# Mutating a minibinder against a Bacteroides salyersiae CRISPR-associated protein

The starting design is a 79-residue helical minibinder that rests its first and third helices on a CRISPR-associated protein from Bacteroides salyersiae, possibly a single domain of it. All structures and binding effects here are predicted by computer, not measured in a laboratory.

Target: MFINLSNHPSARWEKEQILAAMDFGEIVDIQFPSIPPEFDTQEVYNIADTYYHKCINLLPVSSSLHAIHIAGEPVFCFHIITKLLCAGYNVITSTTERMVKETADGQKISVFNFIKFRKYEL

Starting design: QEKKEELKELKDYAFDLLKALYAARENEDDEDFTYYLNEALKLARKYKNDPNPKFSRFMRRLSRILEAIAERHEEKEAQ

This is the structural model for those sequences.
Amino acid sequence: MFINLSNHPSARWEKEQILAAMDFGEIVDIQFPSIPPEFDTQEVYNIADTYYHKCINLLPVSSSLHAIHIAGEPVFCFHIITKLLCAGYNVITSTTERMVKETADGQKISVFNFIKFRKYEL
Amino acid sequence: QEKKEELKELKDYAFDLLKALYAARENEDDEDFTYYLNEALKLARKYKNDPNPKFSRFMRRLSRILEAIAERHEEKEAQ
């Protein structure tokens, strides 16, 4: 199983990213929660604990055959990633190459191409 | 050479079906979900024992993923 806890649902991923996720099995998307900017650390940690339990309920066995892909708000991510790693889960994120493209009307946009998954380690 | 190109086209088609299946799941489009799931399963099962070892391994992996997707969808509907 490949759990995707991010704001980028797998339905919008490039083929190369979906291919890389297939090594871990079925993709299950969990929508990343809205983190109110006025929340303090403990309030963010309380939300992250809810999502920690969502992950372990979907994936009750920790092993390197599975992956939990996380990207989002830094304080939330720090808490949930640390707990998941301590529980023996394989936690990863995506790496991308930033490219600047010019549109037909002369605007500059950033395009991000998927490169690989990168592991978190304690 | 012709066989190698055929296997590449079949893998590309399998990816298109899987991507379409994930999109149908995200959009909660039950008609498209059922269609793409069945088409992908049919393809994976047809080629799971192909003589090419990398190709047959891919199709067996795909079959397991599709079965997991189907099981999760049934569980969600039972809630």
């Amino acid at each position: 199983m490949f759990i995707n806890l991010s704001n980028h649902p797998s339905a919008r991923w490039e083929k190369e990213q979906i291919l890389a996720a297939m090594d871990f099995g079925e993709i299950v998307d969990i929508q990343f929660p809205s983190i109110p900017p006025e929340f303090d650390t403990q309030e963010v940690y309380n939300i992250a604990d809810t999502y920690y339990h969502k992950c372990i309920n979907l994936l009750p066995v920790s092993s390197s055959l599975h992956a939990i892909h996380i990207a989002g708000e830094p304080v939330f991510c720090f808490h949930i990633i640390t707990k998941l790693l301590c529980a023996g889960y394989n936690v990863i994120t995506s790496t991308t190459e930033r490219m600047v493209k010019e549109t037909a009307d002369g605007q500059k946009i950033s395009v991000f191409n998927f490169i690989k998954f990168r592991k978190y380690e304690l | 050479q012709e066989k190698k190109e055929e296997l590449k086209e079949l893998k590309d088609y399998a990816f298109d079906l899987l991507k379409a299946l994930y999109a149908a799941r995200e959009n909660e489009d039950d008609e498209d979900f059922t269609y793409y799931l069945n088409e992908a399963l049919k393809l994976a099962r047809k080629y799971k024992n192909d003589p090419n070892p990398k190709f047959s391994r891919f199709m067996r992996r795909l079959s397991r993923i599709l079965e997991a997707i189907a099981e999760r969808h049934e569980e969600k509907e039972a809630q």

The binder's F15, L18, F58, L62 and I65 gather around M22 on a target helix. Its Y22 and R25 hydrogen-bond to the backbone of target I27, on the adjoining strand. Salt bridges join binder D16 to target K15, binder R61 to target D23, and binder R25 and R72 to target E26.

Residues below belong to the binder unless labelled as the target's. Each variant is built on the working design, the best so far, and its mutations are carried forward only if it proves superior.

## L18->Y, Y22->K and R25->W

L18 touches target M22, Y22 lies against target I27, and R25 bonds to target E26 and I27. With all three replaced, the variant is far inferior by the score.

Y18 touches target I18 and M22, and K22 keeps the backbone bond while pairing with target D29. W25, however, finds no steady partner. The additions probably cannot repay the loss of arginine's bonds and the ring at 22.

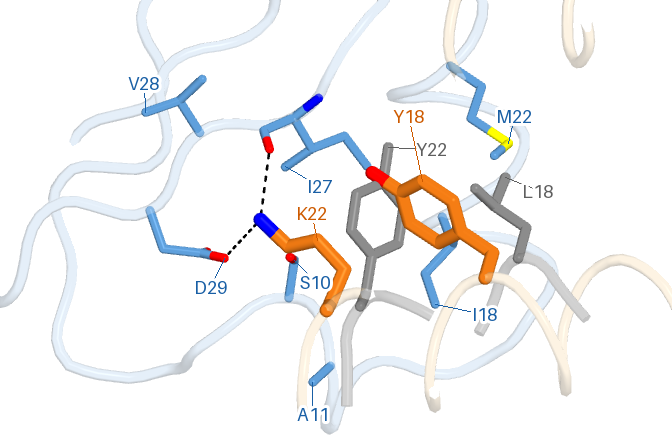
Y22->K and L18->Y near target I18, M22, I27 and D29, with old side chains gray, new ones orange and target residues blue. Dashes in these pictures mark polar contacts in a single prediction; some don't hold up in repeat predictions, and the text doesn't count them.

## A68->N and R72->L

A68 only grazes target E26, whereas R72 forms a salt bridge with it and leans on target V28. By the model, this variant is much less likely to bind.

No reliable pose emerges. Leucine cannot pair with a glutamate, which makes the lost arginine a plausible cause.

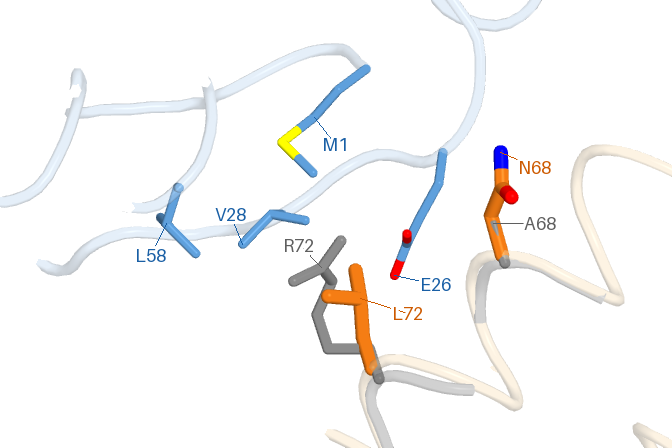
R72->L and A68->N, overlaid on the earlier pose, near target E26 and V28.

## E26->A, I65->V and A68->L

The binder's E26 sits near the like-charged target D29, I65 covers target M22 and G25, and A68 brushes target E26. The result is inferior by the score.

A26 removes the repulsion and L68 adds little. The shorter V65 reaches only target G25, and L18 also leaves target M22, so thinner cover of that methionine may be the cost.

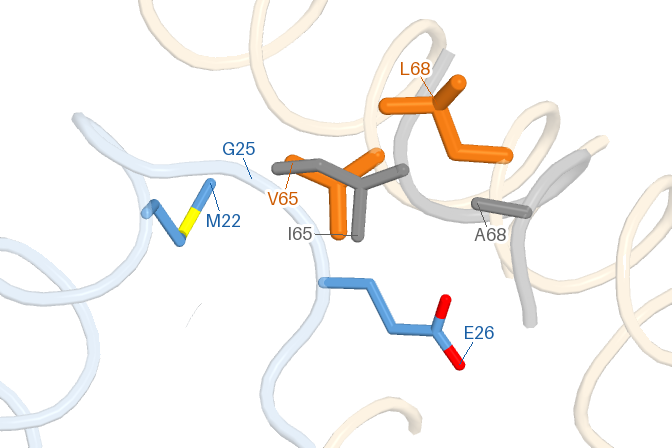
I65->V and A68->L beside target M22, G25 and E26.

## F58->W and R72->S

F58 rests on target M22, and R72 pairs with target E26. Changing both leaves the design far less likely to bind, by the model.

Its placement is too uncertain to read contacts from. Serine gives up the charge pair and tryptophan may crowd the methionine; either could be responsible.

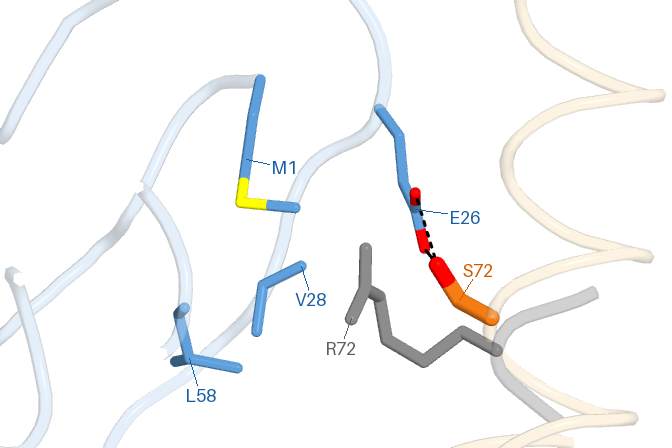
R72->S near target E26 and V28.

## I65->H and R72->V

I65 lies over target M22 and G25, while R72 reaches target E26 and V28. By the score, the variant is greatly inferior.

Again there is no dependable pose. Each R72 replacement has ended this way, suggesting that its salt bridge matters, though a polar histidine in the nonpolar patch could also hurt.

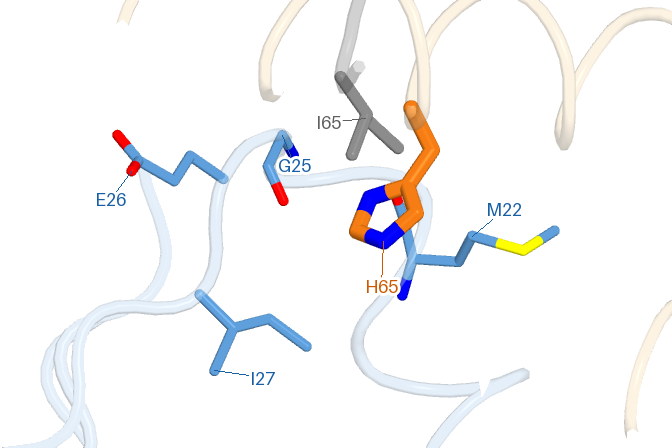
I65->H beside target M22, G25 and E26.

## A23->S and F58->L

A23 is at the fringe, just reaching target A11, and F58 presses on target M22. The model makes this variant less likely to bind.

S23 stays as marginal as alanine, but L58 scarcely meets the methionine. Sulfur-containing side chains sit well against aromatic rings, so losing the ring is the likelier explanation.

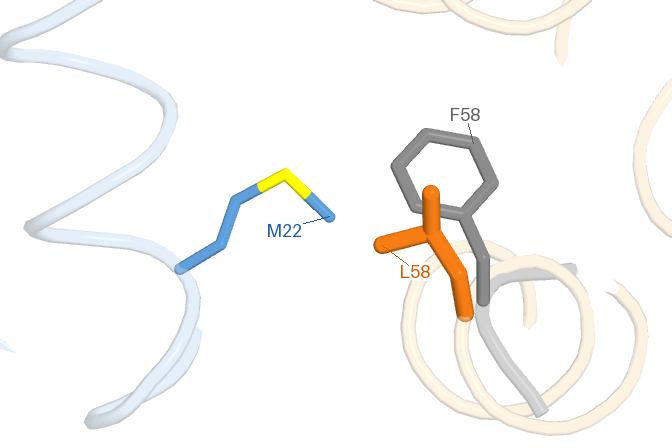
F58->L next to target M22.

## D16->R, A23->E and R61->Y

D16 pairs with target K15, R61 pairs with target D23, and A23 skims target A11. The trio is far inferior by the score.

The model cannot place it with confidence. Both salt bridges become impossible, and R16 would bring positive charge toward a lysine, a plausible source of repulsion.

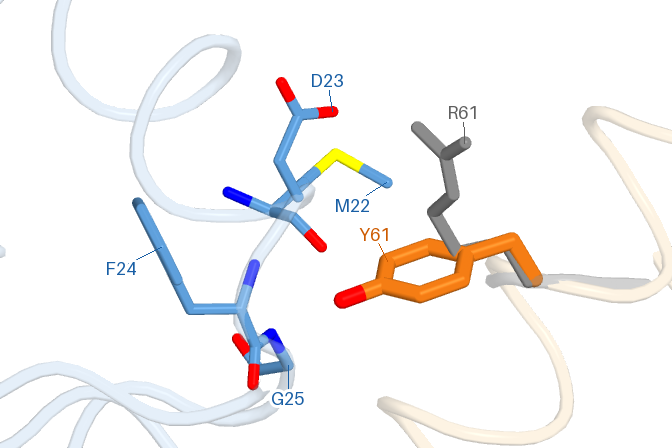
R61->Y, overlaid on the earlier pose, near target M22 and D23.

## Y22->F, R25->Q and R61->K

Y22 and R25 both bond to the backbone of target I27, with R25 also pairing with target E26 and R61 with target D23. Binding becomes much less likely, by the model.

F22 settles against target S10, A11 and I27, and K61 keeps its salt bridge. Q25, like W25 earlier, has no lasting contact. With Y22's hydroxyl also gone, both backbone bonds vanish, which probably explains the drop.

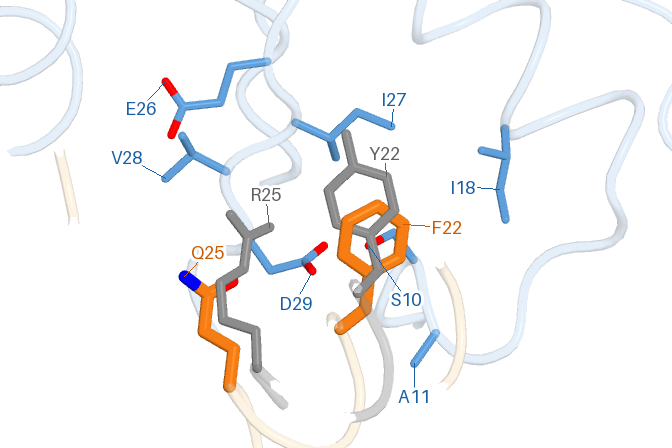
Y22->F and R25->Q near target S10, A11, E26 and I27.

## R61->M, A68->D and I69->T

R61 pairs with target D23, A68 lies at the edge of target E26, and I69 leans on that glutamate. The variant is about level by the score, so the working design stays.

M61 trades the salt bridge for contact with target M22, T69 still touches target E26, and D68 hardly does. The bridge to target D23 appears replaceable, at least in this combination.

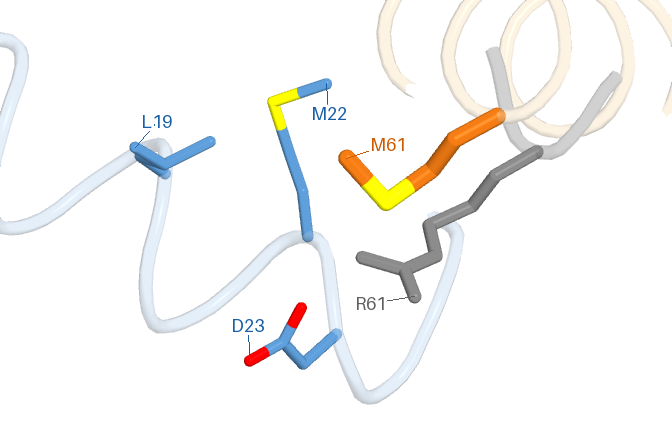
R61->M near target L19, M22 and D23.

## Y22->W and L62->K

Y22 fits against target I27, and L62 against target M22. By the model, the pair makes binding far less likely.

No trustworthy pose results. Lysine would put a charge into the nonpolar cluster, and tryptophan may be too large beside the strand.

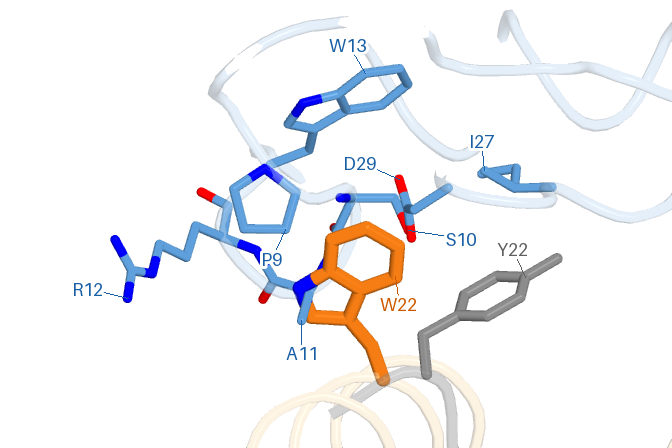
Y22->W, overlaid on the earlier pose, near target S10, A11 and I27.

## Y22->F and I69->T

Y22 hydrogen-bonds to target I27 and lies against it, while I69 touches target E26. This variant is superior by the score and becomes the working design, carrying both mutations.

F22 nestles among target S10, A11 and I27, and T69 barely reaches target E26. R25 switches its salt bridge from target E26 to D29. Dropping the hydroxyl may let the ring fit more closely, though neither mutation is tested alone. The earlier F22 variant lacked R25, so the ring may pay off only while arginine holds the strand.

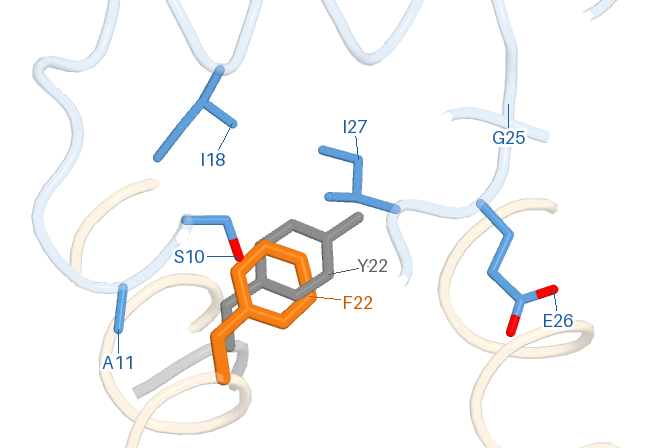
Y22->F among target S10, A11, I18 and I27.

## K19->R, R61->K and S63->L

K19 bonds to the backbone of target W13 and touches target I18. R61 now meets both target M22 and D23, and S63 has no steady contact. The model finds the variant more likely to bind, and all three mutations enter the working design.

R19 keeps lysine's contacts and adds target A11. K61 does what arginine did, L63 stays off the target, and K8 now sits near the like-charged target K15. Arginine's broader tip at 19 is a plausible source of the gain, but its effect is not isolated.

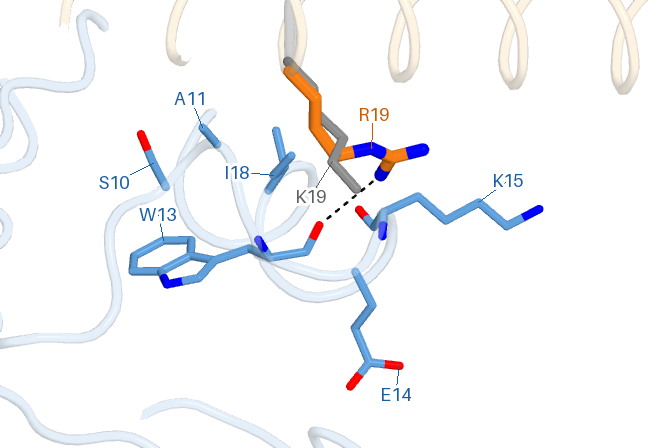
K19->R near target A11, W13 and I18.

## L62->F and I65->N

L62 touches target M22, and I65 now spans target M22, G25 and E26. By the score, the new variant is far inferior.

N65 hydrogen-bonds to the backbone of target M22 and E26, and F62 keeps contact with the methionine, but F58 loses it. The new bonds may not repay the cost of burying a polar amide, and the added ring may displace F58.

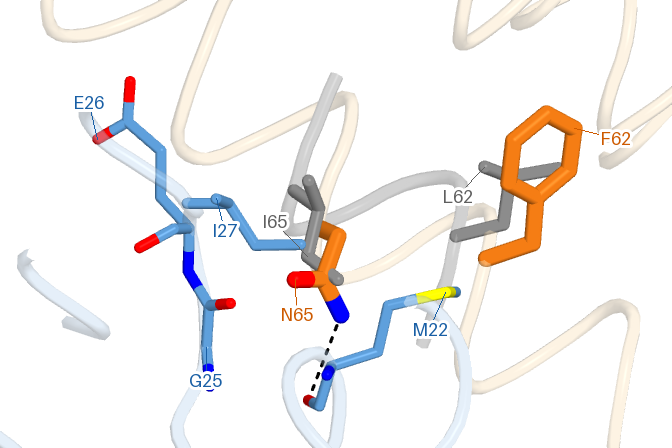
I65->N and L62->F beside target M22, G25 and E26.

## K8->E, L62->F and I65->N

K8 lies near target K15, while L62 and I65 flank target M22. This combination is much less likely to bind, by the model.

E8 ends the repulsion without forming a salt bridge. F58 again leaves target M22, and F15 leaves target L19. Charge relief at the rim apparently cannot offset a disturbed center.

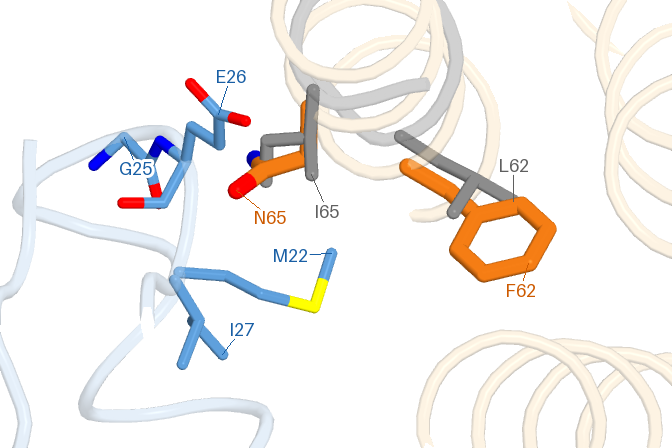
I65->N and L62->F near target M22, E26 and I27.

## K42->R, L62->F and I65->N

K42, on the second helix, has no steady target contact, whereas L62 and I65 both meet target M22. The outcome is greatly inferior by the score.

R42 stays clear of the target. N65 and T69 hydrogen-bond to target E26, but N65 and F58 miss the methionine. The recurring F62 and N65 pair is the likely cause.

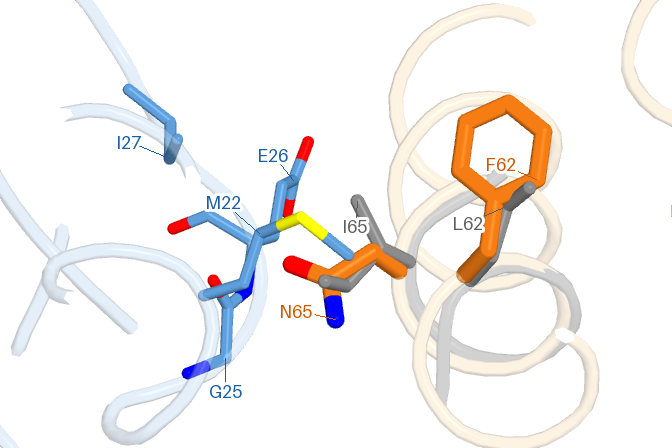
I65->N and L62->F by target M22 and G25.

## F58->W and I65->M

F58 covers target L19 and M22, and I65 runs from target M22 to E26. By the model, the variant is far less likely to bind.

W58 keeps the same partners, but M65 shifts off target M22 toward I27. F15 loses target L19, and R19 loses target I18. Both replacements are hydrophobic, so shape seems to matter as well as polarity.

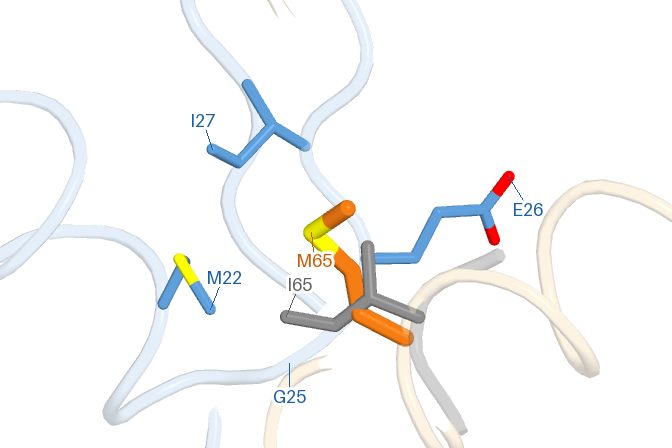
I65->M near target M22, G25, E26 and I27.

## A20->G, I65->N and A68->D

A20 has no steady target contact, I65 spans target M22 to E26, and A68 now touches target E26. Together the mutations are far inferior by the score.

N65 bonds to the backbone of target E26 but leaves target M22, and D68 hardly touches the target. Asparagine thus fares poorly without F62 too, although glycine could loosen the first helix and aspartate could repel the target glutamate.

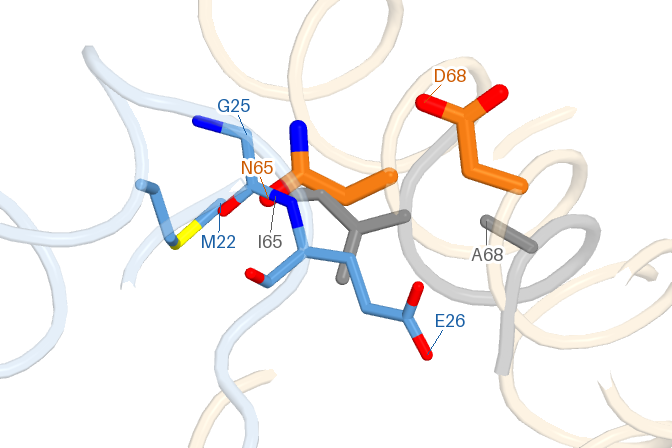
I65->N and A68->D beside target M22, G25 and E26.

## E26->Y, L62->W and I65->S

The binder's E26 now touches target P9 and pairs with target R12, while L62 and I65 rest on target M22. The model rates binding as much less likely.

It offers no convincing pose. Tyrosine forfeits the salt bridge, and a bulky tryptophan beside a small polar serine probably spoils the fit around the methionine.

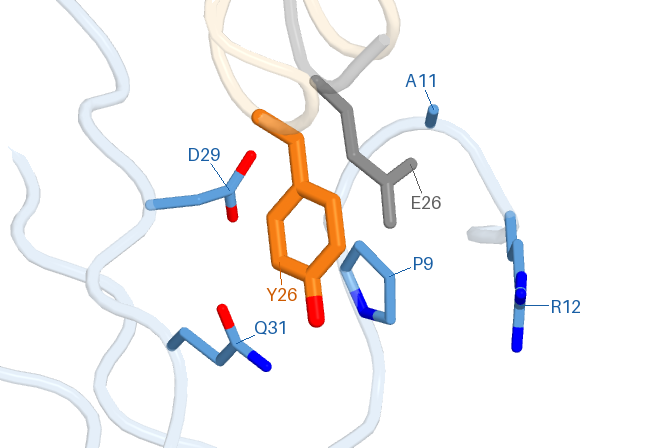
E26->Y near target P9, R12 and D29.

## F15->Y, F22->Y and K61->E

F15 lies along target K15, I18 and L19. F22 meets target S10, A11 and I27, and K61 touches target M22 and pairs with target D23. By the score, this variant is far inferior.

Y15 trades target I18 for M22, and Y22 regains its backbone bond but loses target S10 and A11. E61 has no steady contact, and L62 leaves target M22. Since neutral methionine was tolerated at 61, repulsion from target D23 may contribute, along with the poorer fit at 22.

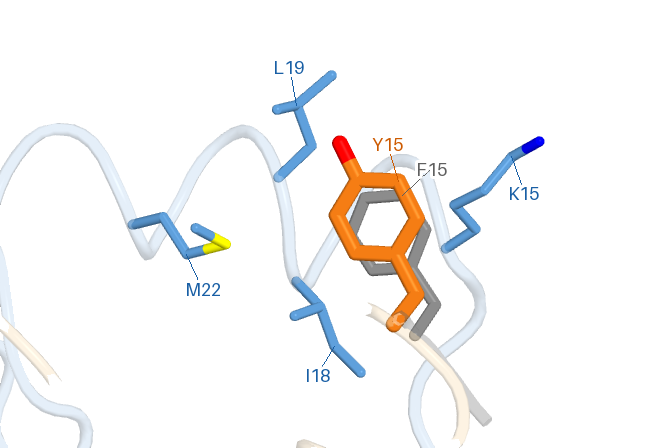
F15->Y near target K15, I18, L19 and M22.

## The final design and what the target wants

The best design carries K19->R, Y22->F, R61->K, S63->L and I69->T. It is far superior to the start by the score, and its interface is predicted with confidence.

Final design: QEKKEELKELKDYAFDLLRALFAARENEDDEDFTYYLNEALKLARKYKNDPNPKFSRFMRKLLRILEATAERHEEKEAQ

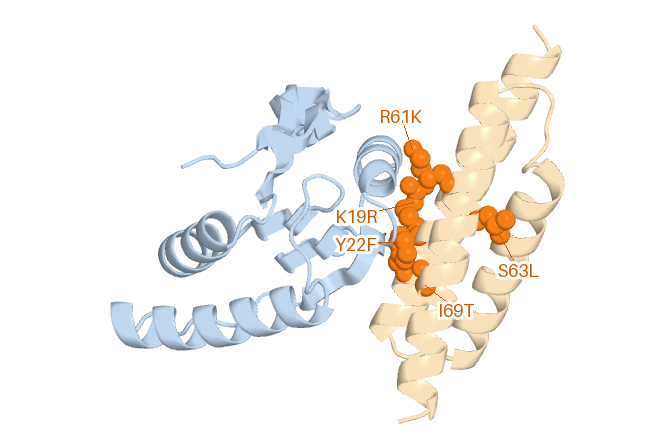
The final complex, with the target pale blue, the binder pale orange and side chains that differ from the start as orange spheres.

The predictions favor a closely fitted nonpolar cluster on the target helix: F15 along target I18 and L19, with F58, L62 and I65 around target M22. Every variant that changes 58, 62 or 65 is inferior, whether the replacement is larger, smaller or polar. On the first helix, they favor phenylalanine at 22 against target S10, A11 and I27, supported by arginine at 25 bonding to the target strand and arginine at 19 bonding to the backbone of target W13.

Around the rim, the favored design matches charges: R72 to target E26, R25 to target D29, K61 to target D23, D12 to target K15, and the binder's E26 to target R12. Positions 61 and 69 look more tolerant, accepting methionine and threonine respectively. Because the mutations come in groups, these preferences are inferences, but the predictions argue against removing R25 or R72, placing like charges opposite target K15 or D23, and trading nonpolar fit around target M22 for extra hydrogen bonds.